# Fitting a minibinder to SsrA-binding protein

How does a small helical protein grip a surface rich in arginine and lysine? These side chains offer salt bridges, but they are flexible and well hydrated, so pairing charges may repay little of the cost of displacing water. A binder must balance charge against nonpolar packing and hydrogen bonds.

Our target is SsrA-binding protein from an Acidobacteriota bacterium: MAEATAERVIATNRKAFFNYHVLERAEAGVALLGSEVKSIREGGLNFRDSFVEFRGGELYLVGCRIGPYSHGNIQNHAEERDRKLLLHKREILKLGGRATEKGLTIVPLRAYFRNGRVKLEIGLARGKQAHDKREALRRKDIERETRQAVKDRRG

The starting binder has 63 residues, forming two helices joined by a loop: NYFEQVLRNLDEEIEELREAIRELEESGDERYEKLLRNLREDLEWFENLREKFRKAYEEALRQ

In silico complex, binder last:
Amino acid sequence: MAEATAERVIATNRKAFFNYHVLERAEAGVALLGSEVKSIREGGLNFRDSFVEFRGGELYLVGCRIGPYSHGNIQNHAEERDRKLLLHKREILKLGGRATEKGLTIVPLRAYFRNGRVKLEIGLARGKQAHDKREALRRKDIERETRQAVKDRRG
Amino acid sequence: NYFEQVLRNLDEEIEELREAIRELEESGDERYEKLLRNLREDLEWFENLREKFRKAYEEALRQ
Repeated sequence: MAEATAERVIATNRKAFFNYHVLERAEAGVALLGSEVKSIREGGLNFRDSFVEFRGGELYLVGCRIGPYSHGNIQNHAEERDRKLLLHKREILKLGGRATEKGLTIVPLRAYFRNGRVKLEIGLARGKQAHDKREALRRKDIERETRQAVKDRRG
Repeated sequence: NYFEQVLRNLDEEIEELREAIRELEESGDERYEKLLRNLREDLEWFENLREKFRKAYEEALRQ
């Protein structure tokens, strides 16, 4: 029997979808407190305006909110504390180095469970210009890009 | 191909959300009620966006 990892999405980062073109994706673990894992299981994770920062040779998830665990003791965890991401050093250095390039950043894309552990998909991404975001949902912008795609297929 | 990539990305997100929702519904565990609500809201958001893209894309192809 294949040990296919059952993945269950916990949260998606809607804003990342609209704000960025994702160039590369990577899976990371997250260094979480027990109260945070419990909170996430009950829907307490909110990406908000979070991003991933390369700092001191590591990658950190910054600005992500994990709400308190409703059945925990008085003080669970600081809701928006920085959280260390867990991935191979080679990938940390590759992504961290790429994030210093003009117009590139690392953002969380979605969180999910795999084998009972919280995983985070992060993306090396380029920001979309404001007019591109607005026009991506407008008929005129979609029509322009559609015409380009049709021409490409005729070749 | 920007439009094909956008639609593929939306379809992948929608598929992942549907599977997660199904698994939680089958569990019947009330501890996950907030998570389930969050995922259903996300699914509706992505489905609406996909439909807007699909309509605009098909209209542009007819012109």

All structures and outcomes here are computed, and none is measured. Each trial mutates the best design so far, called the parent. Target residues are labelled as such, and all others belong to the binder.

## 1. Y2M + N38L + E41K + D42H

Y2 lies in helix 1 and the others in helix 2. The starting design has no reliable placement on the target, so none has known contacts. The result is a predicted loss. The variant also fails to settle, leaving no interface to explain why.

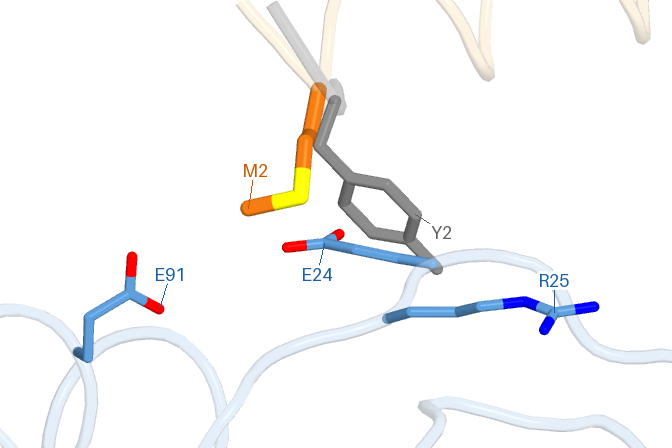
Y2M near target E24, R25 and E91, with the old binder laid onto the new pose (old side chain gray, new one orange, target residues blue). Only one of the repeated predictions is pictured each time, with dashes for its possible hydrogen bonds; the text goes by what most predictions agree on, which may be fewer bonds.

## 2. D42H + A56L + A60Y

Helix 2 gives up an acid and swaps two alanines for bulky residues, again with no known contacts. This is expected to hurt. The added nonpolar surface yields no dependable pose, and the starting design remains the parent.

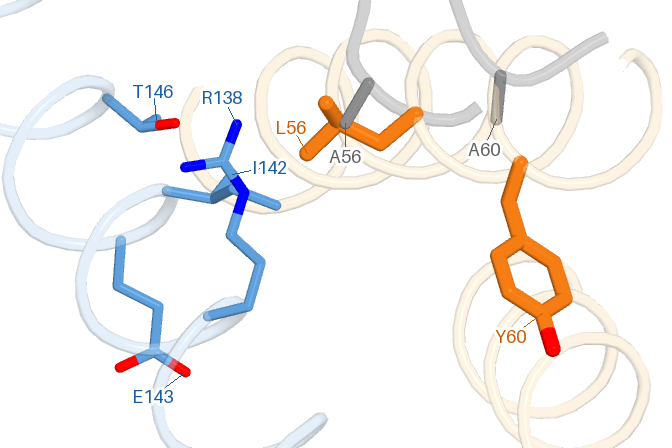
A56L and A60Y with target R138, I142, E143 and T146.

## 3. L39D + F53Y + Y57Q

Three helix 2 residues, still without defined partners, become more polar. The set is predicted to be deleterious. Docking stays uncertain, though a weakened hydrophobic face is one possible cause.

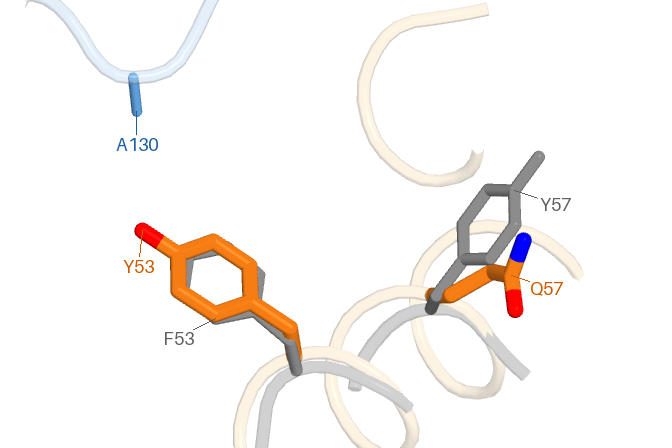
F53Y and Y57Q near target A130, with the old binder laid onto the new pose.

## 4. F3I + Y32F + K34V + F53Q

These mutations span both helices and the loop of the undocked parent. They give a predicted loss, with no trustworthy contacts to account for it.

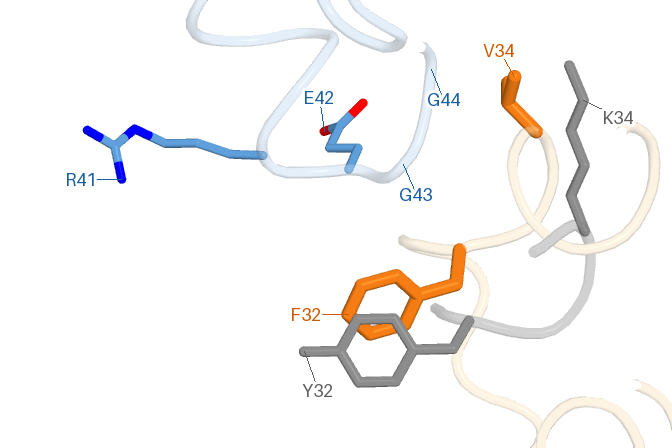
Y32F and K34V with target R41, E42, G43 and G44.

## 5. A20S + E23S + L24Y

Late in helix 1, three residues with no established contacts acquire hydroxyl groups. The result is a large predicted gain, and this becomes the parent.

A defined pose appears. All three new residues pack against target R8, while S20 also touches target V9. S20 and Y24 both hydrogen-bond to the backbone of target V9. A strand backbone is a fixed partner, so these bonds plausibly set the binder's position, although no mutation is tested alone.

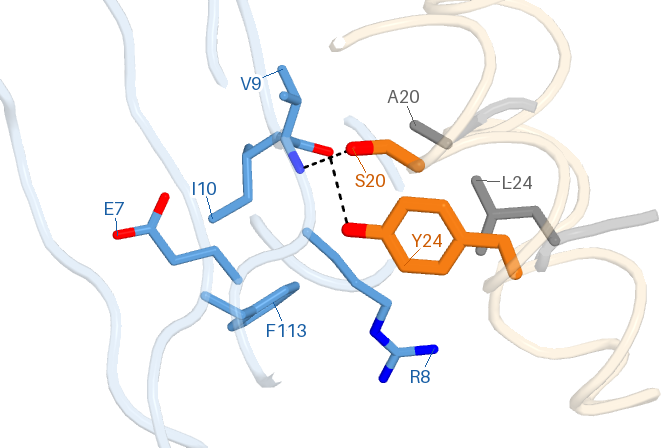
A20S and L24Y with target E7, R8, V9, I10 and F113.

## 6. E19R + Y24F + K52A

Y24 rests on target R8 and bonds to target V9, whereas E19 and K52 have no lasting partners. The combination is predicted to be neutral, and the parent stays.

In a shifted pose, F24 loses the hydrogen bond but packs against target R8, I10 and F113. R19 bonds to the backbone of target E7, and Y2 and L39 gain packing. These additions may offset the missing hydroxyl.

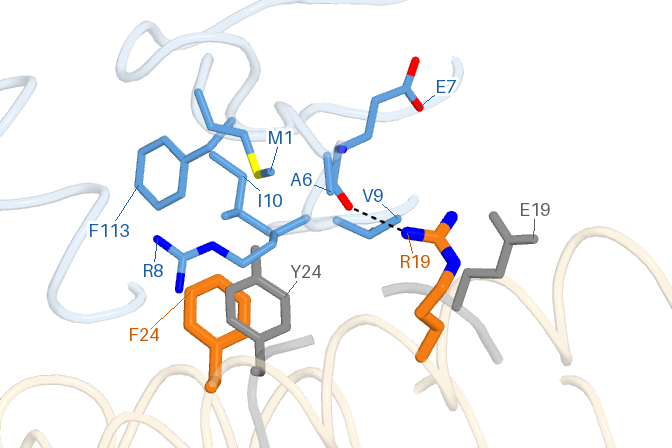
Y24F and E19R with target M1, A6, E7, R8, V9, I10 and F113.

## 7. L10E + E19D + S27N + L35A

L10 in helix 1 contacts target F17, and L35 in helix 2 contacts target I10 and G43. E19 and S27 have no steady partners. A large predicted loss follows. The binder no longer docks convincingly, perhaps because one nonpolar contact becomes charged while another shrinks to a methyl group.

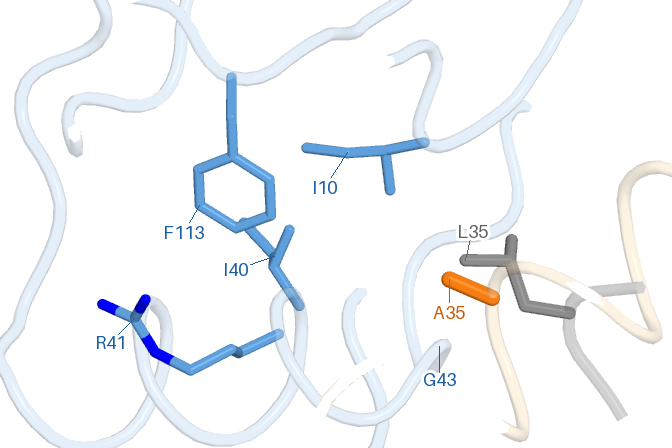
L35A with target I10, I40, R41, G43 and F113.

## 8. Y24F + D42I + A56L

Y24 again gives up its hydroxyl, D42 forms a salt bridge with target R14, and A56 has no stable contact. These mutations are expected to hurt.

The pose moves, with F24 against target R8 and F113, I42 against target R14 and L56 against target L137. The new packing may not repay the lost polar bonds. Since Y24F is tolerated in trial 6, its companions evidently matter.

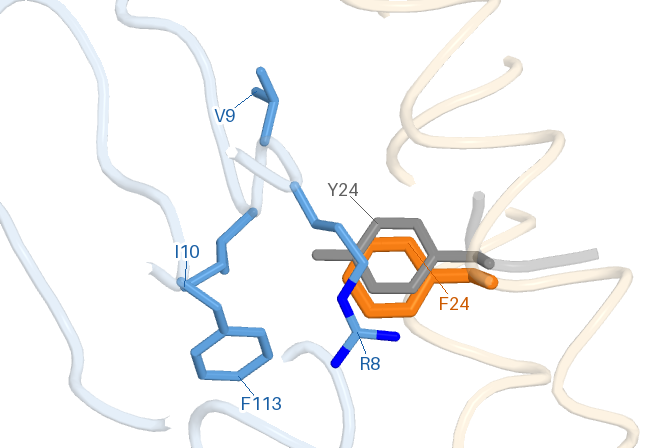
Y24F with target R8, V9, I10 and F113.

## 9. R31K + K34L + E41Q

Loop residue R31 grazes target R41 and E42. In helix 2, K34 packs against target E42 and E41 brushes target R14. The trial is predicted to be strongly deleterious.

The binder shifts, L34 only skims target E42, and Q41 makes a backbone hydrogen bond with target R14. Losing a lysine beside an acid may contribute, but these modest changes do not explain so large a drop.

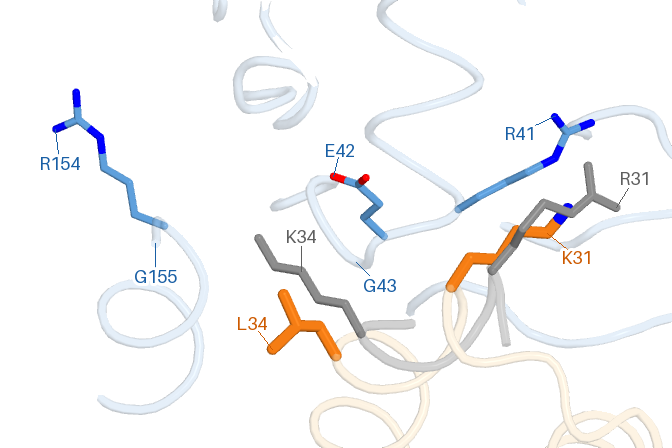
K34L and R31K with target R41, E42, G43, R154 and G155.

## 10. E16I + R31E + D42S

E16 and D42 form salt bridges with target R110 and R14 respectively, and R31 sits loosely by target R41 and E42. Together the mutations give a predicted gain and are carried forward.

Both bridges vanish, leaving I16 and S42 in light contact, but E13 now pairs with target R110. E31 and L35 pack against target R41. Reversing the charge at 31 probably eases repulsion from that arginine, while E13 takes over the role of E16.

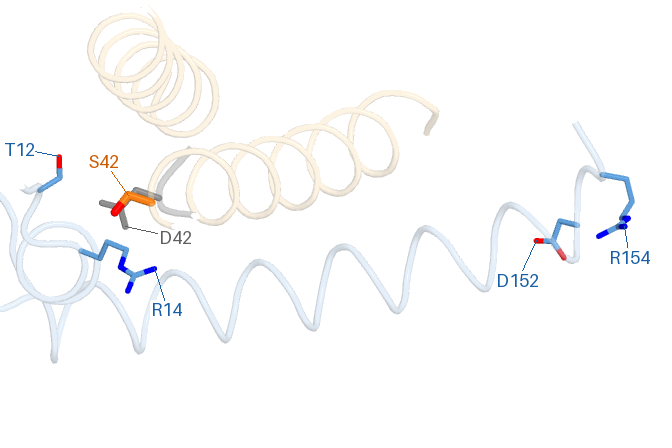
D42S with target T12, R14, D152 and R154.

## 11. E13Q + Y24I + E31Q

E13 touches target F17 and pairs with target R110, Y24 holds target R8 and V9, and E31 lies against target R41. This set is expected to hurt badly. No reliable pose survives. Two acids facing arginines disappear along with the tyrosine ring, and any of these could be responsible.

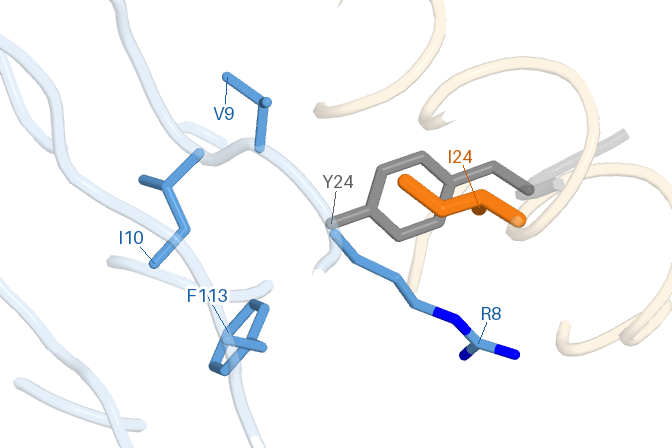
Y24I with target R8, V9, I10 and F113.

## 12. E31Y + Y32G + W45Q

E31 and Y32 in the loop both contact target R41, and W45 in helix 2 covers target R14. The outcome is a predicted loss.

Y31 and Q45 only graze those arginines, and L35 loses target R41. New hydrogen bonds, from the G32 backbone to that of target R41 and from E13 to target T12, apparently cannot compensate. Aromatic rings suit the flat face of arginine, so removing those at 32 and 45 is a likely cost.

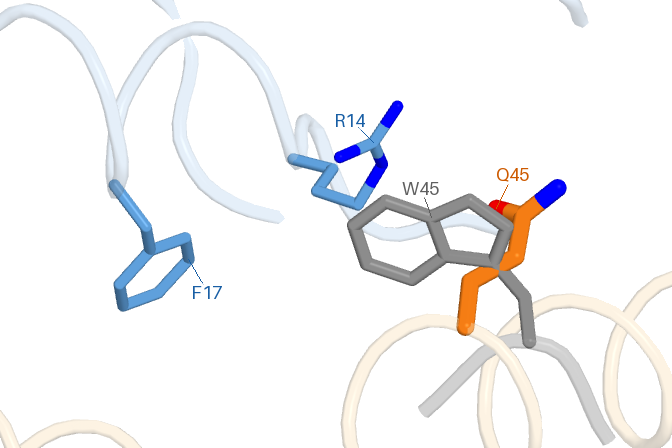
W45Q with target R14 and F17.

## 13. E13I + Y24W + E59P

E13 contacts target F17 and R110, Y24 contacts target R8 and V9, and E59 has no steady partner. We see a large predicted loss.

W24 preserves the tyrosine's contacts and adds target F113, but I13 cannot form a salt bridge, and E31 and L35 come away from target R41. The missing charge is a reasonable suspect. Proline may also distort the end of helix 2.

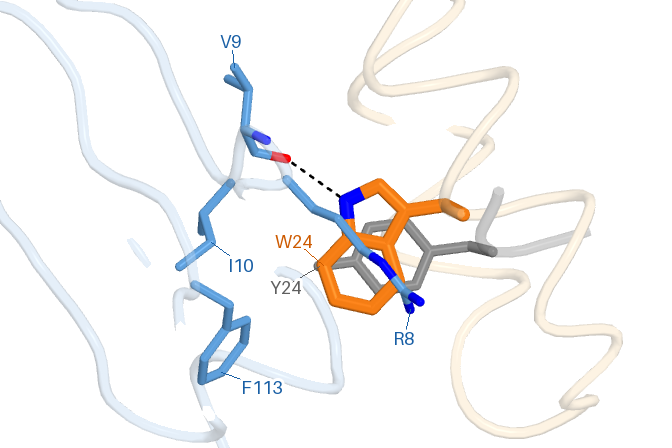
Y24W with target R8, V9, I10 and F113.

## 14. R8A + L35I + W45F + L49W

The binder's R8 has no lasting contact. Along helix 2, L35 touches target I10, R41 and G43, W45 touches target R14, and L49 touches target F17. The set is predicted to be beneficial and becomes the parent.

F45 and W49 keep their predecessors' partners and both reach target F18, while I35 retains target I10 and R41. As the pose shifts, E13 gains a salt bridge to target R25, though L10 leaves target F17 and N38 loses a hydrogen bond. Fuller coverage of the two target phenylalanines may drive the gain.

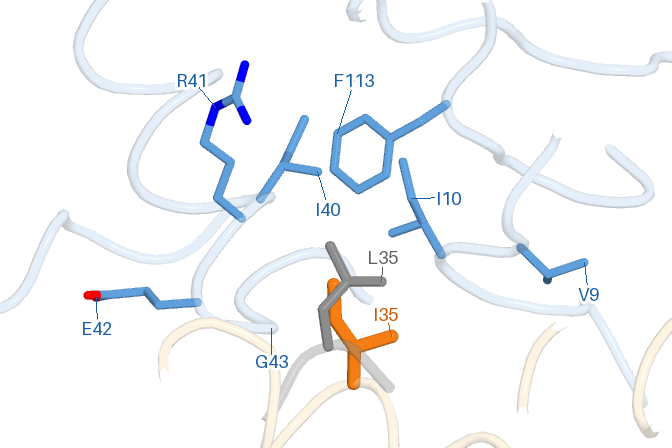
L35I with target V9, I10, I40, R41, E42, G43 and F113.

## 15. E13N + I16L + Y24Q + K34R

E13 now bridges target R25 and R110, I16 packs against target R110, Y24 holds the target strand at R8 and V9, and K34 touches target G43. The change is predicted to be highly deleterious. Docking becomes unreliable, more plausibly through the lost charge at 13 and ring at 24 than through the conservative swaps.

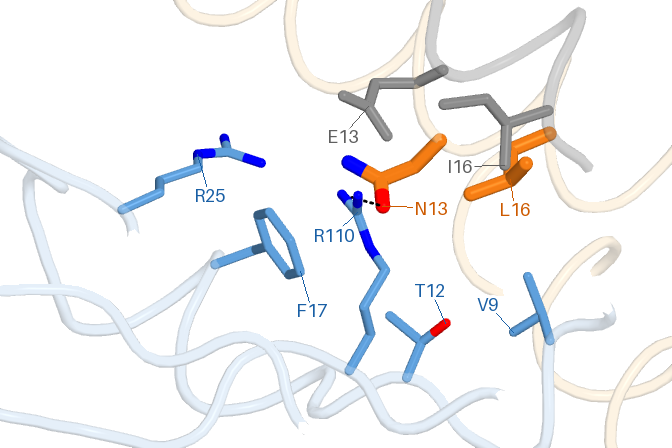
E13N and I16L with target V9, T12, F17, R25 and R110.

## 16. S27D + N48R + K52A

S27 brushes target R8, N48 has no stable partner, and K52 lies against target I142. These mutations are predicted to be neutral and are not kept. D27 gains a salt bridge with target R8, while A52 loses its contact. The effects may cancel, or both may be minor.

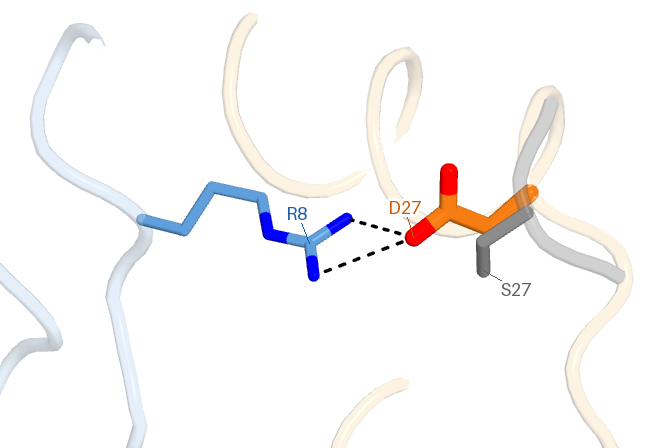
S27D with target R8.

## 17. I16H + Y24D + Y32F + E41K

I16 contacts target R110, Y24 contacts target R8 and V9, and E41 grazes target R14. Y32 packs against target R41 and F113 and hydrogen-bonds to the arginine. The combination is expected to hurt considerably.

D24 pairs with target R8 but loses the backbone bond, and F32 leaves its partners for target R8. H16 and K41 keep similar contacts. A salt bridge seems a poor exchange for what the two tyrosines supply.

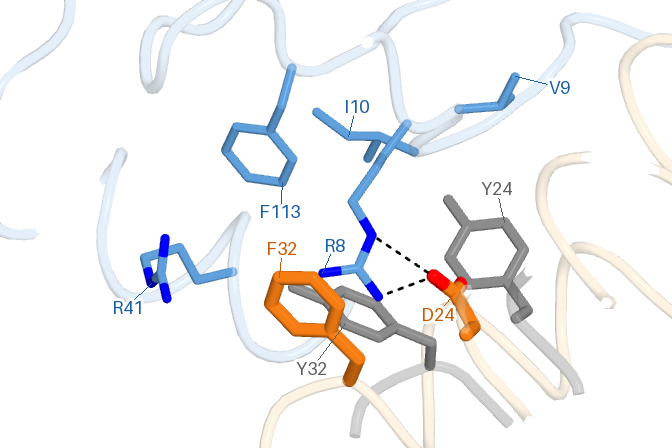
Y32F and Y24D with target R8, V9, I10, R41 and F113.

## 18. E13D + S23A + K52E

E13 packs against target F17 while bridging target R25 and R110. S23 skims target R8, and K52 touches target I142. The result is a large predicted loss.

D13 keeps both bridges but loses target F17. The pose shifts, and S42 and F45 lose packing on target R14 and F18 respectively. The shorter acid may pull the binder out of position. E52 also loses its contact, although that loss is tolerated in trial 16.

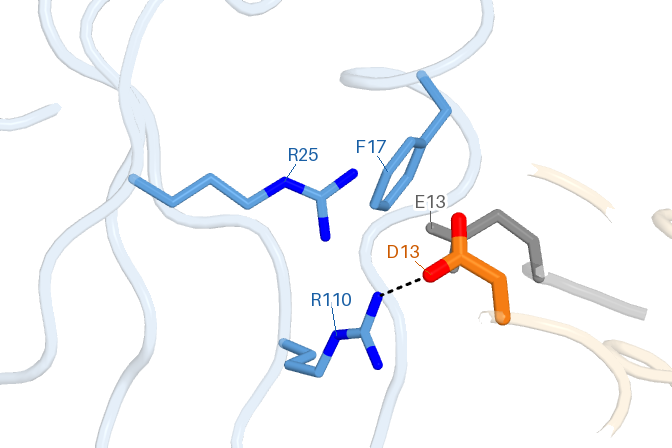
E13D with target F17, R25 and R110.

## 19. S20R + Y24L + F46L + L61F

S20 and Y24 bond to the backbone of target V9, F46 packs against target T12 and F17, and L61 touches target V150. This is expected to hurt severely. The variant has no dependable pose, probably because both strand-binding hydroxyls are gone and arginine crowds the space that serine fills.

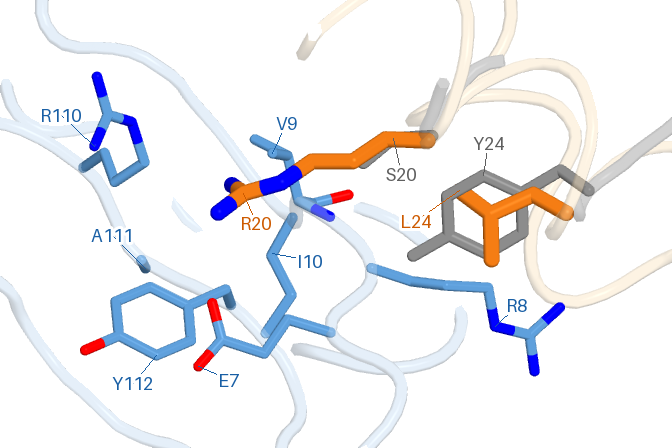
S20R and Y24L with target E7, R8, V9, I10, R110, A111 and Y112, with the variant laid onto the earlier design's pose.

## What the predictions favor

The best design comes from trial 14 and also carries the mutations of trials 5 and 10. It shows a large predicted gain over the start, with a confidently modelled interface.

Its sequence is: NYFEQVLANLDEEIEILRESIRSYEESGDEEYEKILRNLRESLEFFENWREKFRKAYEEALRQ

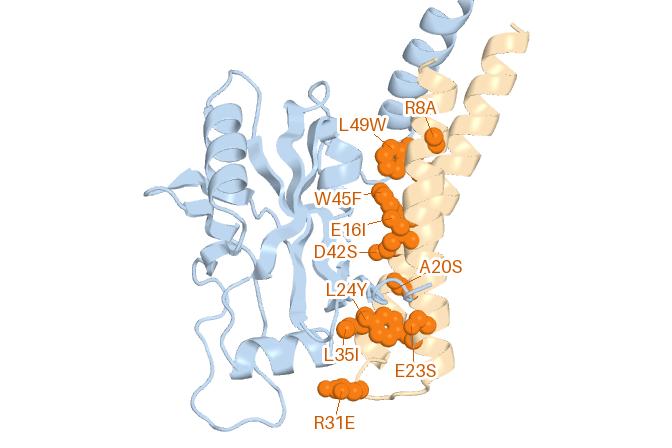
The whole final complex, with the target pale blue, the binder pale orange and side chains that differ from the start as orange spheres.

Because mutations come in groups, individual preferences are inferences. On helix 1, the predictions favor a small hydroxyl residue at 20 and tyrosine at 24, both bonding to the backbone of target V9. Position 13 appears to need glutamate, with the charge for target R25 and R110 and the length to pack against target F17.

Around target R41, they favor an acid at 31, tyrosine at 32 and a sizeable aliphatic residue at 35, which also meets target I10. Aromatic rings at 45, 46 and 49 cover target R14, F17 and F18. Y2, F53, A56, Y57 and L61 extend the packing along the target helix from E145 to D152, though their preferences are less well tested.

The predictions argue against neutralizing or shortening E13, putting a nonaromatic residue at 24, or stripping nonpolar bulk from the contact face. Avoid trading packing and backbone hydrogen bonds for a salt bridge merely because a target arginine is nearby.